Scientist: The target is a GntR family regulator from Bacillaceae, the transcriptional repressor for the pyruvate dehydrogenase complex.

Its sequence: MHSHTVNNNSRAIKRKSLSQIVADELRKRIWTGELTFGERLLEADLSSELDISRSSLREAMQTLEYEGLVVNKARKGTFVYNFTKHDMKEINELRYLIEIPALIKTVSHITDHDIEYLKQLLDDMTRLLEEENWYKLFNLDMTFHLTLVNLCGNSRIIKTYKVIQTQIRTFLSQLEPFYAQNKTMFTQEHSMLLDAFKARDEEAVERLAKAHIKQVAVSLDFLESF

The starting nanobody: QVQLQESGGGLVQAGGSLRLSCAVSGITFSPRRMYWYRQAPGKQRELVAIINFNGKTIYADSAKGRFTISRDNTKNTVYLQMDNLKPEDTAVYYCNAIYRGERYWGQGTQVTVSS

A model of the two together, with the target as the first chain:
Amino acid sequence: MHSHTVNNNSRAIKRKSLSQIVADELRKRIWTGELTFGERLLEADLSSELDISRSSLREAMQTLEYEGLVVNKARKGTFVYNFTKHDMKEINELRYLIEIPALIKTVSHITDHDIEYLKQLLDDMTRLLEEENWYKLFNLDMTFHLTLVNLCGNSRIIKTYKVIQTQIRTFLSQLEPFYAQNKTMFTQEHSMLLDAFKARDEEAVERLAKAHIKQVAVSLDFLESF
Amino acid sequence: QVQLQESGGGLVQAGGSLRLSCAVSGITFSPRRMYWYRQAPGKQRELVAIINFNGKTIYADSAKGRFTISRDNTKNTVYLQMDNLKPEDTAVYYCNAIYRGERYWGQGTQVTVSS
């Protein structure tokens, strides 16, 4: 349940445009690896496959281009952006510089209610991991981290983190092969971090968050052939 | 209806080889990403190998250097060549594909490696 329908007639506000639905579908395919980095998107084939007009498809692609997931190369067509390992290392470094200080600040602001919500997210993530629903799992993983960053009390940090989240989410999509063979590690990393917040142990939060982000960088070596 | 069917499993001596196949039916185009997973008794299912439509591959650490994933898009079939098999490779092997944004699983094929 990701949409919030507030005080309005449900159909008019809940309805995504056709281009938004198509953008969501293409984004899902990029994040599941069905569309690979650097791959050319053939508009005629996609329009036929998705049974939609060319104008709706082009509108969806404009949204994805704005988000940095596709690029239009003049006279060559539209491509999934070619995220390199170098791009992913830079994104991870930026995440480290923003997220670690935010999480440390969150220790003094986090409430028992917040911890209960995070526990529920972790339970849901565990269920999705057992179902091998990686797409939804990584969506919830981003929600878990964003929830913690949102509590840091610095609106500039929060805004900056939100800007890079699409890039972080795209990067996480590449870690499915690693976590598919290391499922226990995934749940342990998040459980230990949550326990440190529950204990309000700032030193443990810093140590565990650093280890978690460092482990992501190590996992990039697993992806060298993709 | 999309269906995946594994074959090629069986009993083999340690050090031996097997080639698994997975045929995909009920599709109008080849799946873009295909996988092999395995599950040993009492253990969680784990990734073995991935192959994309463009031929790029990823291997789990336990499979690197011994297993080779390949695909034949004209037959809509993915293969897993397993060499130098060890008793710890004993498991049910499953193929898996993403097709039109959804994940589909085969029923699995048993591989048993005796010492």

How does the nanobody sit?

Colleague: All structures and outcomes here are predictions, not measurements. Numbering runs sequentially along each chain, without an antibody scheme. CDR2 rests against target Pro177, Phe222 and Phe226, CDR1 and CDR3 reach target Glu34 and Glu176, and the framework meets target Glu132.

Scientist: Binder Phe29 touches target Glu49, and binder Ile58 touches target Pro177, Phe222 and Phe226. True or false: F29S+I58L would boost affinity.

Colleague: False; predicted affinity goes down, so the starting design stays. No reliable pose emerges. Losing the aromatic ring may cost packing, but neither replacement is isolated.

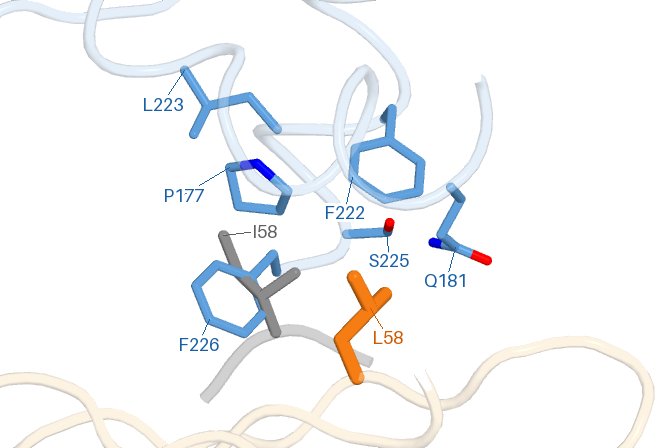
I58L near target Pro177, Phe222 and Phe226, with the old side chain gray, the new one orange and target residues blue. Throughout, dashed lines are the polar contacts of just the one model drawn; the text counts only contacts that most of the models share.

Scientist: In CDR3, Arg103 forms a salt bridge with target Glu176. Is binding enhanced by I58L+R103Y?

Colleague: Yes, predicted binding is enhanced, and both replacements carry forward. Leu58 lies against target Pro177 and Phe226. Tyr103 contacts target Asn133 and hydrogen-bonds to the backbone of target Tyr135, while binder Arg33 takes over the salt bridge. Tyrosine plausibly adds packing without leaving that charge unpaired.

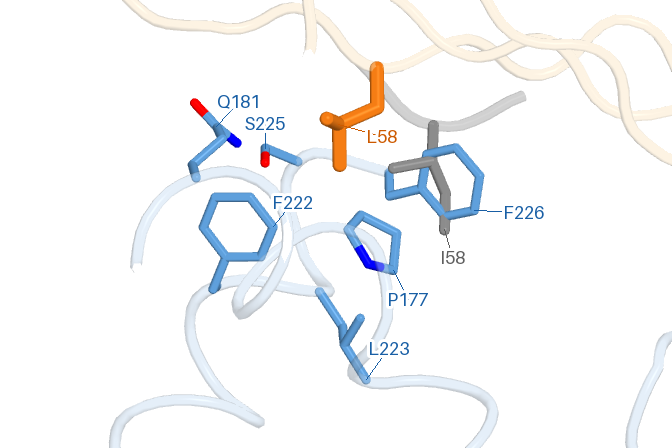
I58L beside target Pro177, Phe222 and Phe226.

Scientist: In CDR2, Ile50 touches target Pro177 and Phe226. How does I50R+Y103D, which also replaces the new tyrosine, compare with the best design so far?

Colleague: It is predicted to fall far short and is dropped. No pose is dependable, but arginine probably suits that nonpolar patch poorly, and aspartate may repel nearby target glutamates.

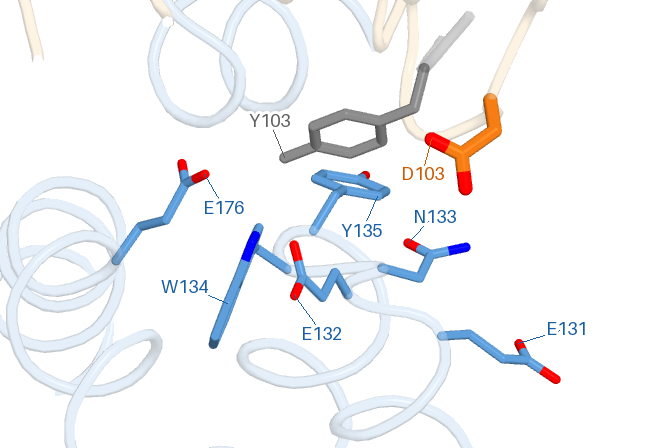
Y103D near target Glu132, Tyr135 and Glu176.

Scientist: Binder Thr57 grazes target Phe226, and CDR3's Ile98 rests on target Thr32. Does T57G+I98K retain, exceed or fall short of the current binding?

Colleague: It falls far short in the prediction, so neither stays. With no settled pose, I can only suggest that glycine loosens CDR2 or lysine buries a charge.

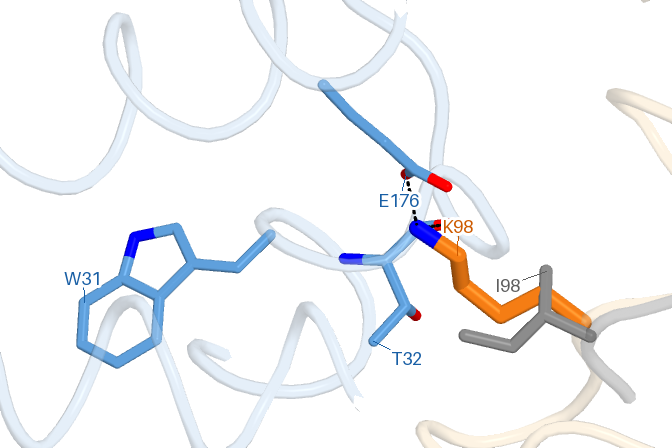
I98K near target Trp31, Thr32 and Glu176.

Scientist: Binder Gly101 bonds through its backbone to target Glu34, and binder Tyr103 to the backbone of target Tyr135. True or false: G101L+Y103F would boost affinity.

Colleague: False; computed affinity drops sharply, and the pair is discarded. The pose is uncertain. Leucine may strain a turn that glycine permits, and phenylalanine lacks tyrosine's hydrogen-bonding hydroxyl.

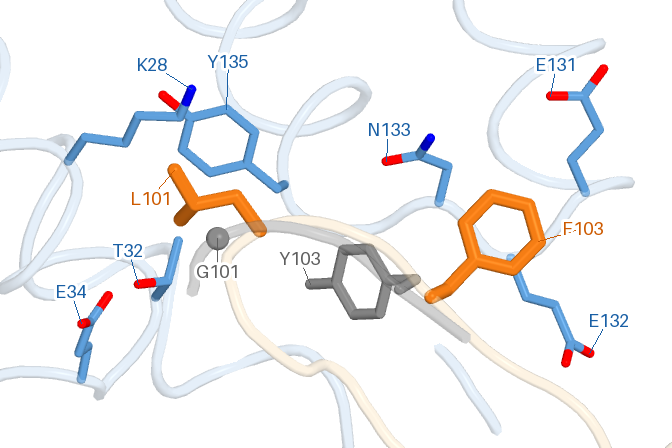
G101L+Y103F near target Glu34, Asn133 and Tyr135.

Scientist: In CDR1, Arg32 leans on target Glu34. Is binding enhanced by replacing it along with Tyr103, in R32L+Y103M?

Colleague: No, predicted binding is greatly diminished, and neither is kept. There is no trustworthy pose, though both replacements remove polar groups that this surface may favor.

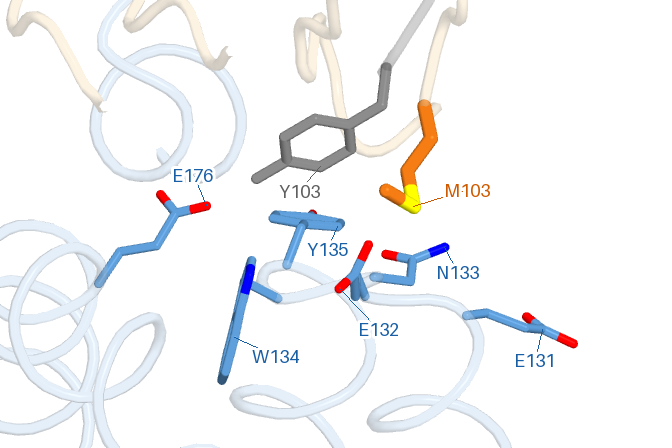
Y103M near target Asn133, Tyr135 and Glu176.

Scientist: Next to Arg32, binder Arg33 pairs with target Glu176 and touches target Phe226. How does R32E+R33S compare?

Colleague: Its modelled affinity is far lower, so it is set aside. The pose is unresolved, but serine cannot keep the salt bridge, and glutamate may repel target Glu34 and Glu39.

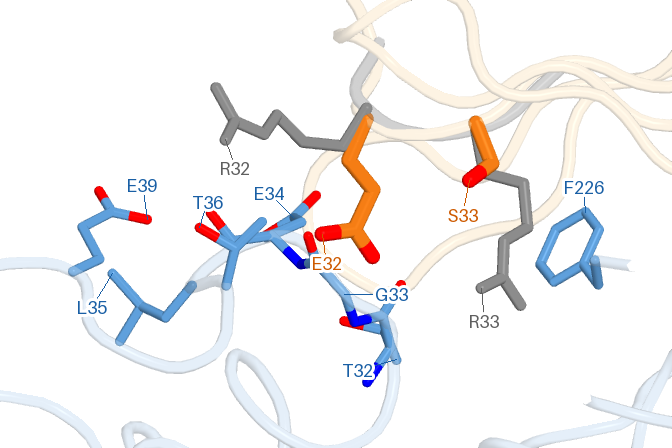
R32E+R33S laid onto the earlier design's pose, near target Glu34, Glu39 and Phe226.

Scientist: R33Y+F53S replaces that same Arg33 and CDR2's Phe53, which has no lasting target contact. Does it retain, exceed or fall short of the current binding?

Colleague: It is predicted to exceed it by far, and both replacements carry forward. The pose shifts. Tyr33 hydrogen-bonds to the backbone of target Gln174 and lies against target Glu176, Pro177 and Phe226. Binder Arg32 now bonds to the backbones of target Ile30 and Trp31. A ring with a polar tip seems suited to this mixed surface, though F53S may contribute.

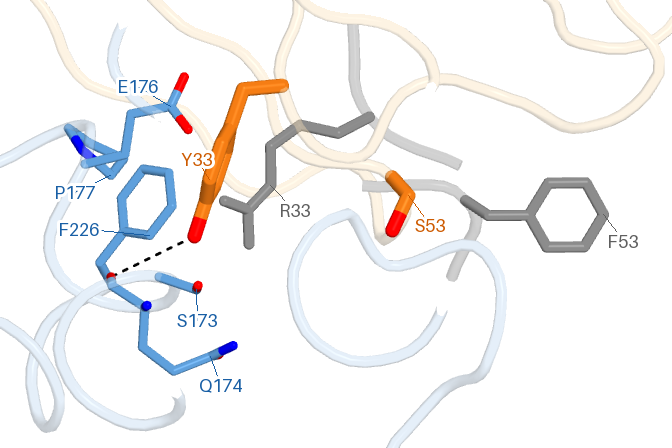
R33Y+F53S with target Gln174, Glu176, Pro177 and Phe226.

Scientist: Binder Leu58 now touches target Pro177, Gln181, Phe222 and Phe226, while CDR3's Glu102 pairs with target Lys136. True or false: L58F+E102Y would boost affinity.

Colleague: False; expected affinity falls steeply, and neither stays. No convincing pose forms. Phenylalanine might fit the patch less well, and tyrosine gives up the salt bridge.

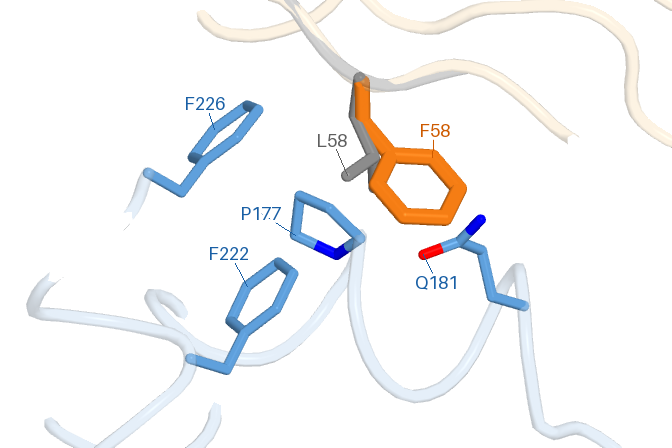
L58F laid onto the earlier design's pose, near target Pro177, Gln181, Phe222 and Phe226.

Scientist: In CDR2, Ile50 touches target Pro177, and Tyr59's backbone bonds to target Gln181. Is binding enhanced by I50N+Y59W?

Colleague: No, predicted binding is much diminished, so the pair is dropped. Both contacts persist, but binder Tyr33, Asn52 and Lys56 lose touch with target Phe226. Disturbed packing around that ring is a likely cause.

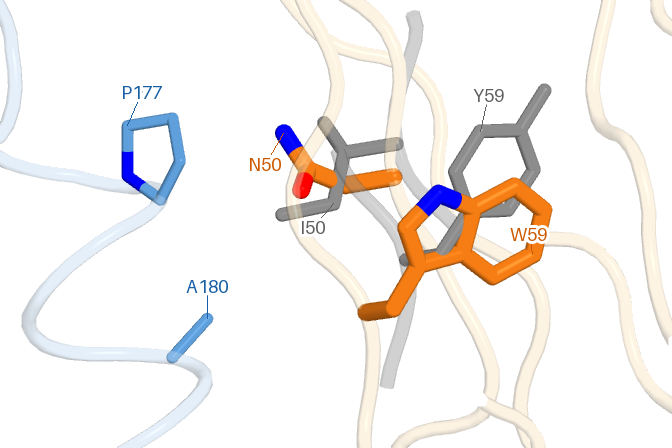
I50N+Y59W near target Pro177 and Ala180.

Scientist: Binder Ile98 now touches target Asn133 and Trp134. Binder Arg100 pairs with target Glu34, makes a backbone bond with target Lys28 and sits near the like charge of target Arg29. How does Y33R+I98V+R100Y, which also restores Arg33, compare with the best design so far?

Colleague: It falls short in the prediction and is not kept. In a shifted pose, Arg33 pairs with target Glu176, Val98 touches target Thr32 and Glu34, and Tyr100 reaches target Arg29, Glu34 and Glu49. These gains apparently cannot offset losing Tyr33's contacts and Arg32's bonds to target Ile30 and Trp31.

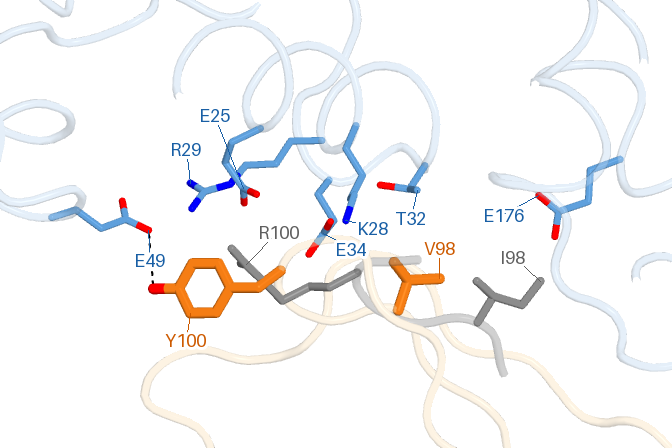
I98V+R100Y near target Arg29, Thr32, Glu34 and Glu49.

Scientist: S30I+I98G+Y99F replaces Ile98 along with binder Ser30 and Tyr99, two residues without steady target contacts. Does this trial retain, exceed or fall short of the current binding?

Colleague: Its computed binding exceeds it, and all three carry forward. None of the new residues holds a target contact, and binder Tyr103 loses a hydrogen bond to target Glu131. The contacts don't explain this gain.

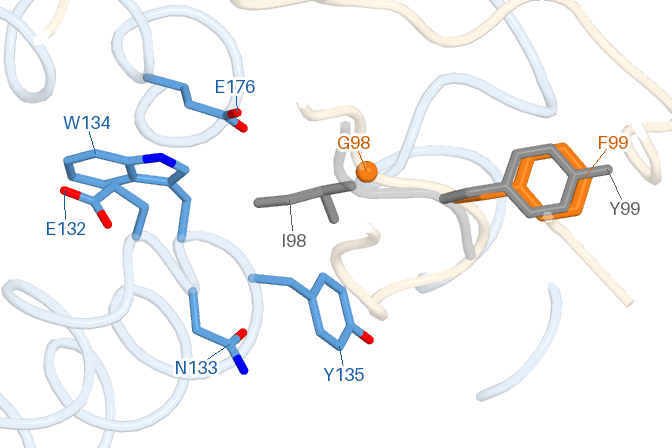
I98G+Y99F near target Asn133, Trp134 and Tyr135.

Scientist: Binder Asn52 and Leu58 both touch target Phe226. Binder Tyr103 lies along target Asn133 through Tyr135, bonding to the latter's backbone and to target Glu176. True or false: N52I+L58F+Y103K would boost affinity.

Colleague: False; predicted affinity goes down, and none stays. Ile52 meets target Pro177, Phe58 meets target Pro177, Gln181 and Phe222, and Lys103 turns to target Glu132. Reduced packing on target Phe226 and the loss of Tyr103's network could both matter.

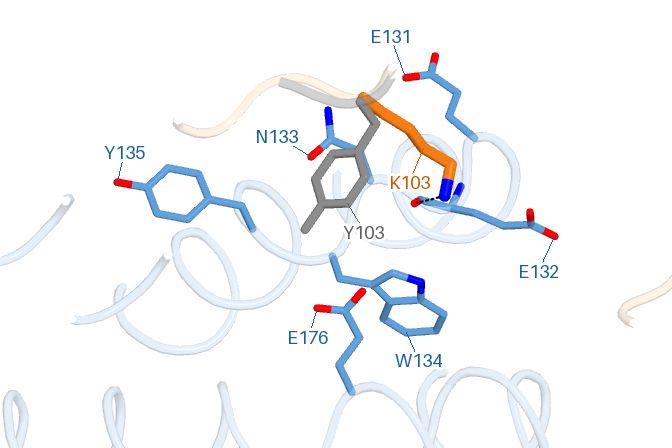
Y103K near target Glu132, Tyr135 and Glu176.

Scientist: Binder Arg32 still grips the target's backbone, binder Arg100 pairs with target Glu34, and Tyr103 keeps its network. Is binding enhanced by R32A+R100K+Y103F?

Colleague: No, modelled binding is greatly diminished, so these are dropped. Ala32 holds no contact, Lys100 keeps the backbone bond but loses the salt bridge, and Phe103 touches target Glu131 and Asn133 without hydrogen bonding. The combined loss of polar contacts probably explains it.

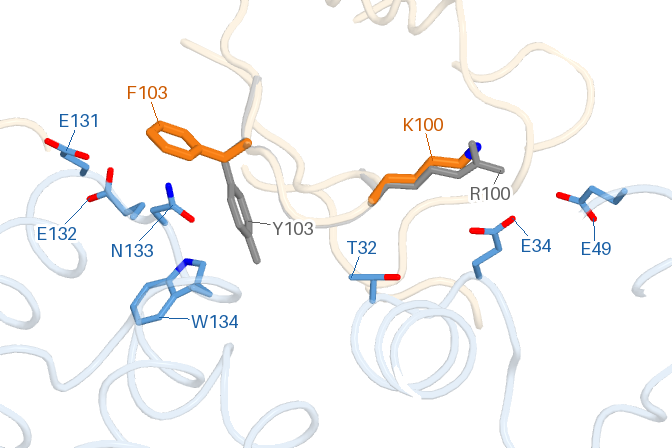
R100K+Y103F near target Glu34, Glu131 and Asn133.

Scientist: Which design is best overall?

Colleague: The one carrying S30I+R33Y+F53S+I58L+I98G+Y99F+R103Y. It is predicted to bind far better than the start, with a confidently modelled interface.

Its sequence: QVQLQESGGGLVQAGGSLRLSCAVSGITFIPRYMYWYRQAPGKQRELVAIINSNGKTLYADSAKGRFTISRDNTKNTVYLQMDNLKPEDTAVYYCNAGFRGEYYWGQGTQVTVSS

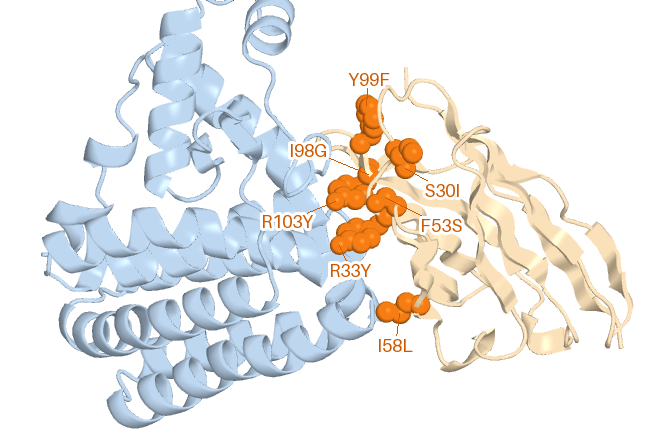
The final complex, with the target pale blue, the binder pale orange and side chains that differ from the start as orange spheres.

Scientist: What does this target want from a binder?

Colleague: The predictions favor tyrosines at binder positions 33 and 103, combining ring packing with hydrogen bonds to the target's backbone. They favor arginine at 32, reaching the backbones of target Ile30 and Trp31, and at 100, pairing with target Glu34. Medium-sized aliphatic side chains at 50 and 58 suit the patch formed by target Pro177, Phe222 and Phe226.

They disfavor polar or charged residues at 50, phenylalanine at 58, replacing those tyrosines or arginines, and uncovering target Phe226. Every trial combines replacements, so each single-position preference remains an inference.